# Antibody Fv substitutions against UPF0225 protein ACJ67_05755

This site on the Pseudomonadota UPF0225 protein ACJ67_05755 posed a problem of mixed chemistry. Proline and aliphatic side chains lay among histidines, arginines and aspartates, so an antibody Fv had to cover nonpolar surface while accommodating the polar groups around it. All structures here, and every gain, loss or lack of effect, were computed rather than measured.

Target: MKNPCPCHSGKPYTECCQPLHAGQAAPDAERLMRSRYSAYALKLADYLLQTWHPDTRPASLSTDDLNGIKWLKLEVVSHHRVDDTHAEVVFTATYQSGKQKKSQLSEHSQFVRIHDRWLYIGEHPQSSSK

Starting Fv: VH: QVQLQESGPGLVKPSQTLSLTCSFSGFSLNFLELGVGWIRQPSGKGLEWLAHIDSKDKKSYNPSLKSRLTISKDTSKNQVSLKITSVTAADTAVYFCARLYVDLGDFDSWGQGTLVTVSS VL: DIQMTQSTSSLSASVGDRVTITCRASQSIKELLNWYQQKPGKAVKLLIYWASKLASGVPSRFSGSGSGTDYTLTISSLQQEDFATYFCQQGYKNPLTFGQGTKLEIK

Modelled complex:
Amino acid sequence: MKNPCPCHSGKPYTECCQPLHAGQAAPDAERLMRSRYSAYALKLADYLLQTWHPDTRPASLSTDDLNGIKWLKLEVVSHHRVDDTHAEVVFTATYQSGKQKKSQLSEHSQFVRIHDRWLYIGEHPQSSSK
Amino acid sequence: QVQLQESGPGLVKPSQTLSLTCSFSGFSLNFLELGVGWIRQPSGKGLEWLAHIDSKDKKSYNPSLKSRLTISKDTSKNQVSLKITSVTAADTAVYFCARLYVDLGDFDSWGQGTLVTVSS
Amino acid sequence: DIQMTQSTSSLSASVGDRVTITCRASQSIKELLNWYQQKPGKAVKLLIYWASKLASGVPSRFSGSGSGTDYTLTISSLQQEDFATYFCQQGYKNPLTFGQGTKLEIK
């Protein structure tokens, strides 16, 4: 496949995440989550900030903050639409930081739709431990 | 299509209570991200936020007027009401209601406004 | 309270000009900055929300930018219908506050 999308959807980037990175609204939370994964892989810091809920996003994010991590695999485990404006996505990602061994992370992510645009809120509180 | 319309008395005497009603259509305050707010504009002056109410019945007031303001909603009628007690000439303005996206703090649809004059 | 300052109260420009209107907040508002257009006798219209997002139905010649305390509204090629007063407004903290307005006059 020529130029596969970094989000591992099986589609070319031009038919998957590129339109969203160019400004189209994601149609649902899973597509937003995949586009944000692709943005991490492509070091699109502004896209990450623009799709992040203002109450939960970091104060700043630069391309330098995203460097040094290679994103290797994404698996979307589940996508649940709670209501017209809230959704959740569970995913697992494989990554490599510098020359370290491959690592895996899983997240139960929450999303909200505002002005017909989905935004990332953060990890579900019950999936976090102290 | 989202529409909001203000209704009010037009003329109010000093010391009386000003009552305003916002009737809206094309959306519902059952959606968690939405609210309705009131903004006023004295003649030739800027815009002043007064109050807003969200879908969870959380009420927010401008502290400079808070003791005189009461906001309420009737979700079944798609109406939001504002009362301003003890009015003076300084309360003469055009009063707008507008739909609020609570998390972003923007007013994306406004009524045409209603003029309220406080005069003896 | 967060004060919003539009240092220019009026400005004149010709059709086809690029126009920039500025707005400054008294503290960081985390890009929760909105722009409105008001014409005499008309309802107020949202142009830009969240600093740079174009509201529905707004022509693409309008754009917004900025971060922290300093924000701008740009009209890339001024049209006759753009004669109006423009207000910025912060949505970050209550009380929600507006700038005093910038009146755009067509030469």

Numbering runs sequentially along each chain, without an antibody scheme. Each variant was built on and compared with the baseline, the best design up to that point.

## Heavy-chain D108T / light-chain L32Y

This pair was predicted to weaken binding greatly. In the baseline, heavy-chain Asp108 in CDR-H3 lay against target His115, and light-chain Leu32 in CDR-L1 against target Pro54. The variant could not be placed reliably on the target, and neither substitution could be blamed alone.

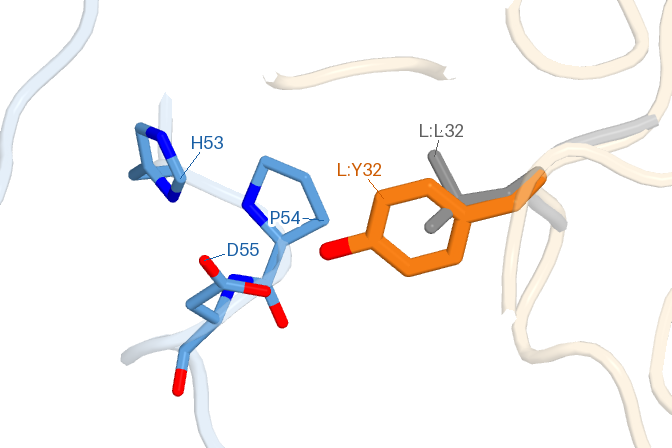
Light-chain L32Y is overlaid on the baseline pose, with the old side chain gray, the new one orange, and target His53, Pro54 and Asp55 blue. Only one of the repeated predictions is pictured each time, with dashes for its possible hydrogen bonds; the text goes by what most predictions agree on, which may be fewer bonds.

## Light-chain E31D/L32D

Predicted affinity fell sharply with E31D/L32D. Light-chain Glu31 had formed a salt bridge with target Arg57, next to light-chain Leu32 on target Pro54. No dependable complex emerged. A shorter acid may reach the arginine poorly, and a carboxylate is an unlikely partner for a proline ring, but these effects were not separated.

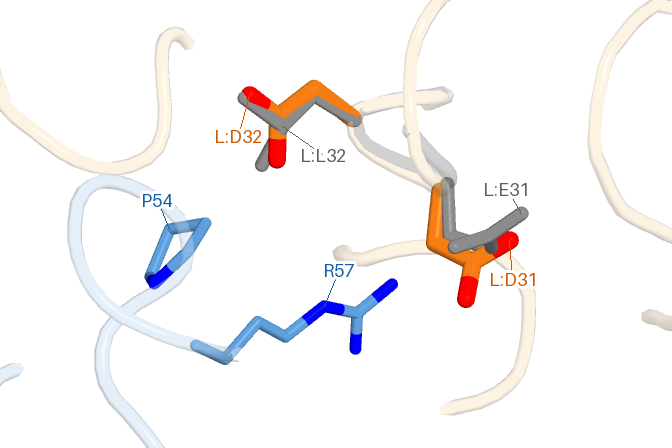
Light-chain E31D/L32D is overlaid on the baseline pose near target Pro54 and Arg57.

## Light-chain Y49N

The framework substitution Y49N was predicted to destabilize the complex severely. Light-chain Tyr49 had rested against target His115, a contact that the smaller asparagine probably could not reproduce, although the variant's placement was uncertain.

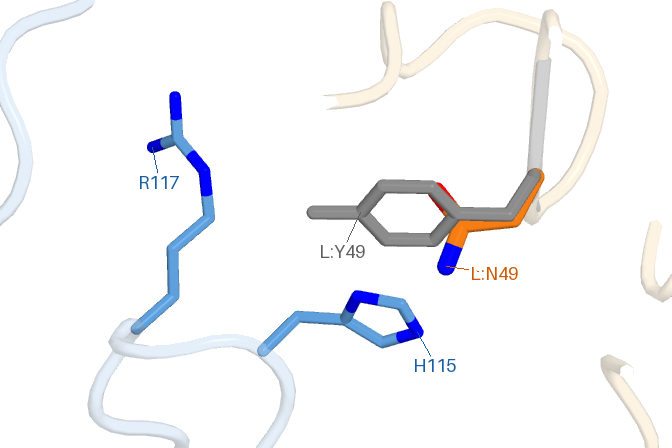
Light-chain Y49N is superimposed on the baseline pose beside target His115 and Arg117.

## Heavy-chain F31Y

In CDR-H1, F31Y was predicted to weaken binding. Heavy-chain Phe31 had contacted target Asp84. Tyrosine added only a hydroxyl, and without a trustworthy model of its contacts, the loss went unexplained.

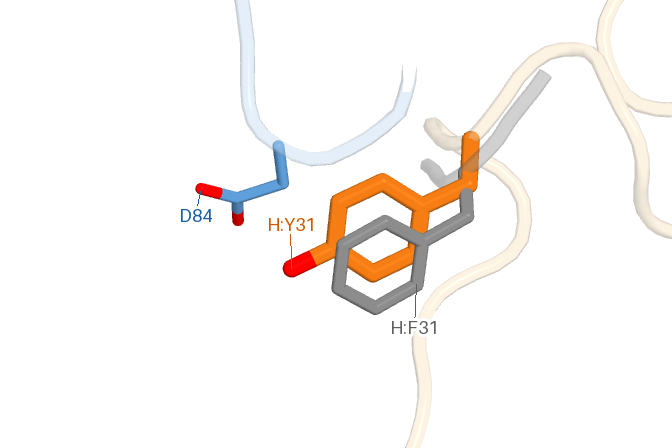
Heavy-chain F31Y is shown with target Asp84.

## Light-chain K30E/L32Y

With K30E/L32Y, predicted affinity fell steeply. Light-chain Lys30 had made a backbone hydrogen bond to target Arg57, while light-chain Leu32 met target Pro54. The new contacts could not be established. Crowding by tyrosine was plausible, but so was a cost from the charge reversal.

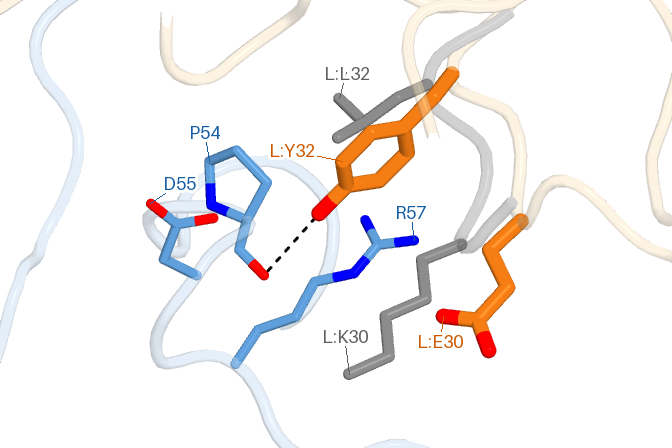
Light-chain K30E/L32Y appears with target Pro54, Asp55 and Arg57.

## Heavy-chain L32K

L32K was predicted to stabilize the complex and became the baseline. At this CDR-H1 position, lysine lay against target His86 just as leucine had, so the contacts did not explain the gain. A positive charge may have suited the nearby target Asp83 and Asp84, though no salt bridge appeared in this variant.

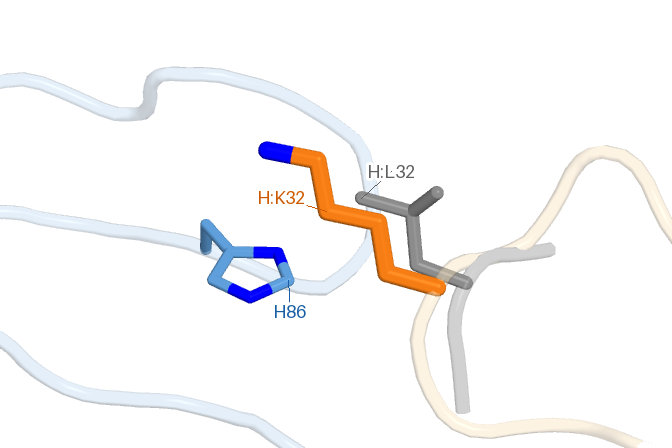
Heavy-chain L32K is shown beside target His86.

## Heavy-chain F31T

Predicted affinity rose with F31T, which was carried forward. Heavy-chain Phe31 had only grazed target Asp84 in this baseline, and threonine found no persistent partner. Heavy-chain Glu33 and Asp103 also lost their packing against target Thr85 and Ile114, respectively. The contacts therefore offered no explanation, although a large, poorly engaged ring may have been a liability here.

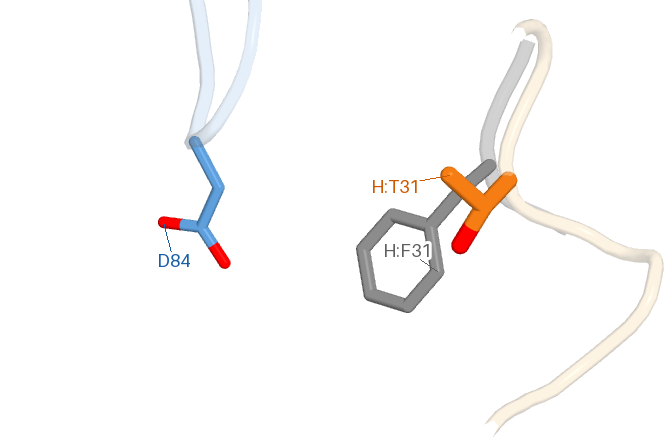
Heavy-chain F31T appears with target Asp84.

## Light-chain L32W

L32W was predicted to weaken binding greatly. Tryptophan still touched target Pro54, as leucine had, so merely keeping that contact was insufficient. Together with the paired tyrosine and aspartate variants, this suggested a preference for a moderately sized aliphatic side chain.

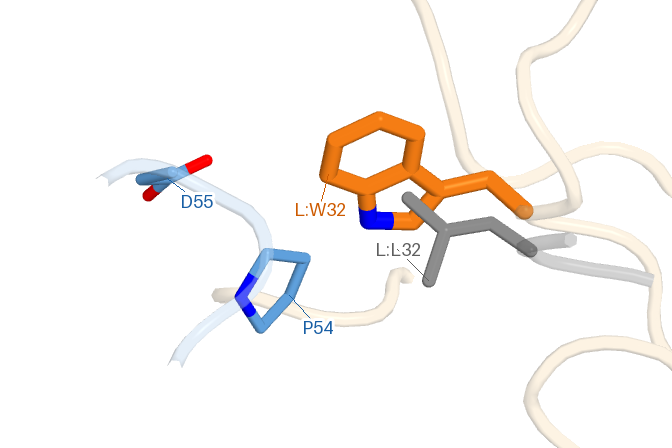
Light-chain L32W is drawn with target Pro54 and Asp55.

## Heavy-chain Y101R

In CDR-H3, Y101R was predicted to destabilize the complex severely. Heavy-chain Tyr101 had covered target Ile114 and His115, whereas the arginine variant had no reliable binding geometry. A flexible cation was probably a poor replacement for the broad ring.

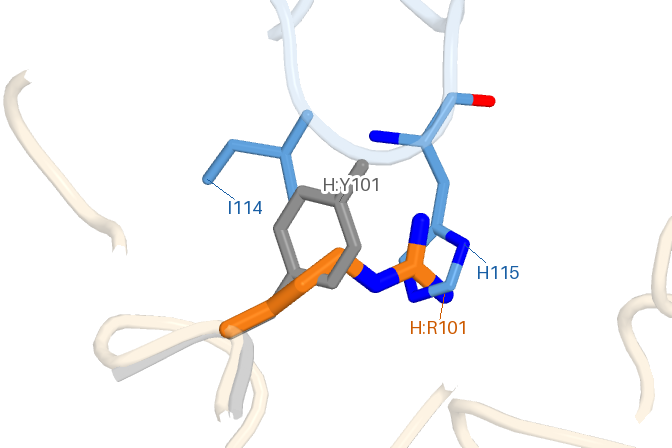
Heavy-chain Y101R is overlaid on the baseline pose near target Ile114 and His115.

## Heavy-chain D103T / light-chain K53M

Together these substitutions were predicted to strengthen binding, and both entered the baseline. Heavy-chain Asp103 in CDR-H3 had touched and hydrogen-bonded to target His53, but sat near the similarly charged target Asp55. Threonine gave up the hydrogen bond and nestled against target His53, Pro54 and Ile114. In CDR-L2, light-chain Met53 kept lysine's contact with target Arg117.

Elsewhere, heavy-chain Lys32 gained a salt bridge to target Asp83, while heavy-chain Glu33 lost hydrogen bonds to target Thr85 and His86. Each substitution may have relieved charge repulsion, but neither was tested alone.

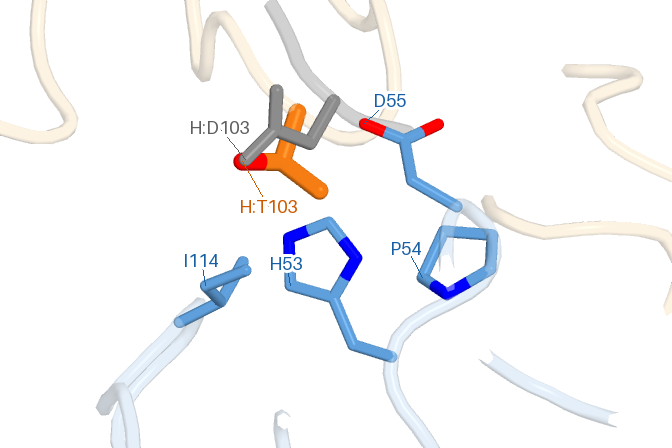
Heavy-chain D103T is shown with target His53, Pro54, Asp55 and Ile114.

## Heavy-chain K32E/Y101H

Predicted affinity fell with K32E/Y101H. Heavy-chain Glu32 lost both lysine's salt bridge to target Asp83 and its contact with target His86, while heavy-chain His101 stayed against target Ile114 and His115. New hydrogen bonds from heavy-chain Thr31 to target Thr85 and heavy-chain Thr103 to target His53 did not compensate. The charge reversal was a plausible cause, though the smaller ring may also have mattered.

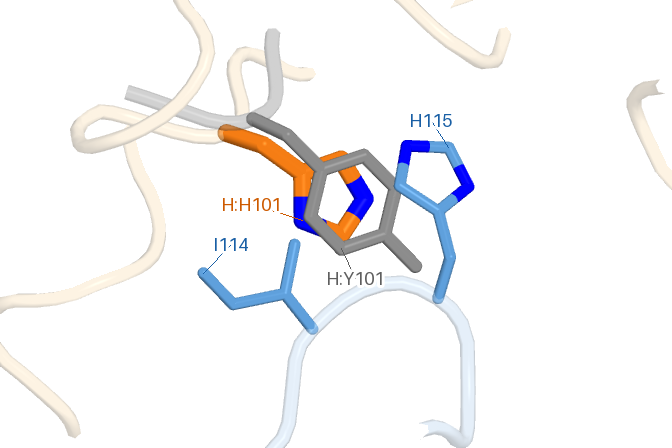
Heavy-chain Y101H appears beside target Ile114 and His115.

## Light-chain W50M

The CDR-L2 substitution W50M was predicted to weaken binding. Light-chain Trp50 had spanned target Pro54 and Leu119, whereas methionine only brushed target Gln50 and Pro54, suggesting that the indole's breadth mattered. Heavy-chain Glu33 regained its hydrogen bond to target His86, but heavy-chain Lys32 lost its salt bridge and heavy-chain Thr103 its contact with target Ile114.

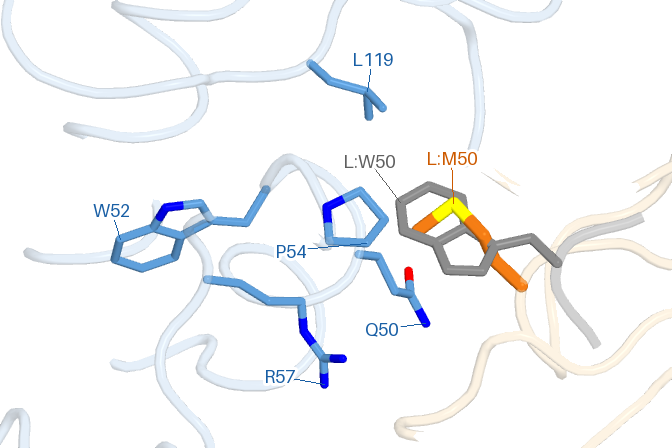
Light-chain W50M is drawn with target Gln50, Trp52, Pro54, Arg57 and Leu119.

## Light-chain M53F

M53F left predicted affinity essentially unchanged, so methionine stayed. Both side chains leaned against target Arg117, and the aromatic ring brought no evident advantage.

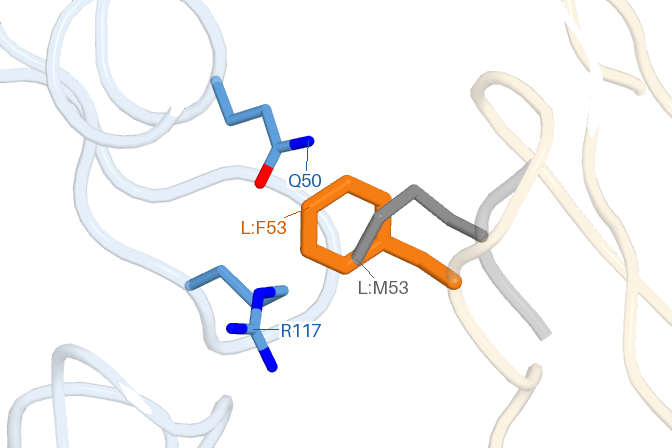
Light-chain M53F is shown with target Gln50 and Arg117.

## Light-chain Y49N on the later baseline

In this background, Y49N was predicted to destabilize the complex, though less severely than before. Asparagine replaced tyrosine's packing against target His115 with a hydrogen bond, and heavy-chain Asp106 lost its own packing against that histidine. The new bond apparently could not make up for the lost surface contact.

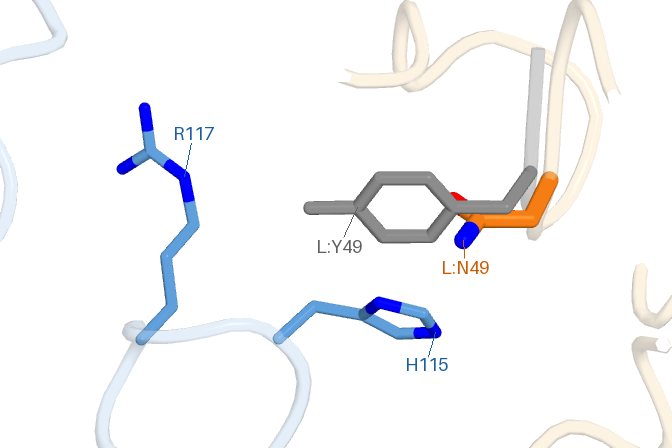
Light-chain Y49N appears with target His115 and Arg117.

## Heavy-chain Y101R on the later baseline

Predicted affinity again fell sharply with Y101R. Once the ring covering target Ile114 and His115 was replaced, the Fv could not be positioned with confidence. The intervening substitutions had apparently made arginine no more acceptable.

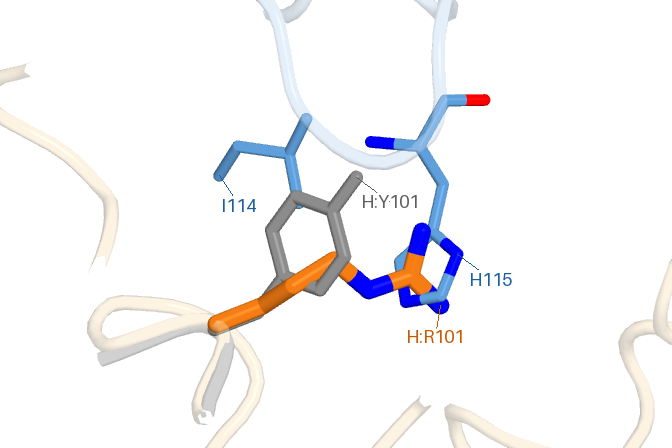
Heavy-chain Y101R is superimposed on the baseline pose beside target Ile114 and His115.

## Heavy-chain F31T/L32K/D103T with light-chain K53M

The best design overall carried these four substitutions and was predicted to bind far more strongly than the starting Fv.

Final Fv: VH: QVQLQESGPGLVKPSQTLSLTCSFSGFSLNTKELGVGWIRQPSGKGLEWLAHIDSKDKKSYNPSLKSRLTISKDTSKNQVSLKITSVTAADTAVYFCARLYVTLGDFDSWGQGTLVTVSS VL: DIQMTQSTSSLSASVGDRVTITCRASQSIKELLNWYQQKPGKAVKLLIYWASMLASGVPSRFSGSGSGTDYTLTISSLQQEDFATYFCQQGYKNPLTFGQGTKLEIK

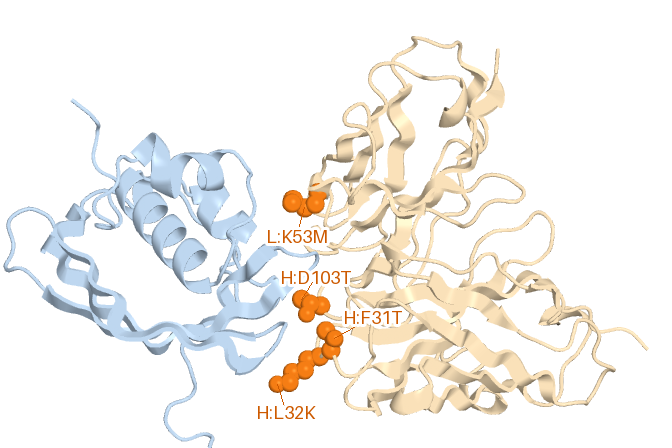
The whole final complex shows the target in pale blue, the Fv in pale orange, and side chains that differ from the start as orange spheres.

The predictions favored broad aromatic side chains at three positions: heavy-chain Tyr101 on target Ile114 and His115, light-chain Tyr49 on target His115, and light-chain Trp50 on target Pro54 and Leu119. They preferred an aliphatic side chain, light-chain Leu32, as a further partner for that proline. Heavy-chain Leu104 also met target Pro54 and Ile114, heavy-chain Asp106 and Asp108 contacted target His115, and light-chain Glu31 paired with target Arg57, though none of these was varied alone.

Around this core, the predictions favored a small residue at heavy-chain position 31 and a cation at heavy-chain position 32, near target Asp83. They also favored, as a pair, uncharged residues at heavy-chain position 103 and light-chain position 53. They argued against placing like charges near target Asp55, Asp83 or Arg117, putting a bulky ring at light-chain position 32, or trading the core aromatics for smaller or more flexible side chains.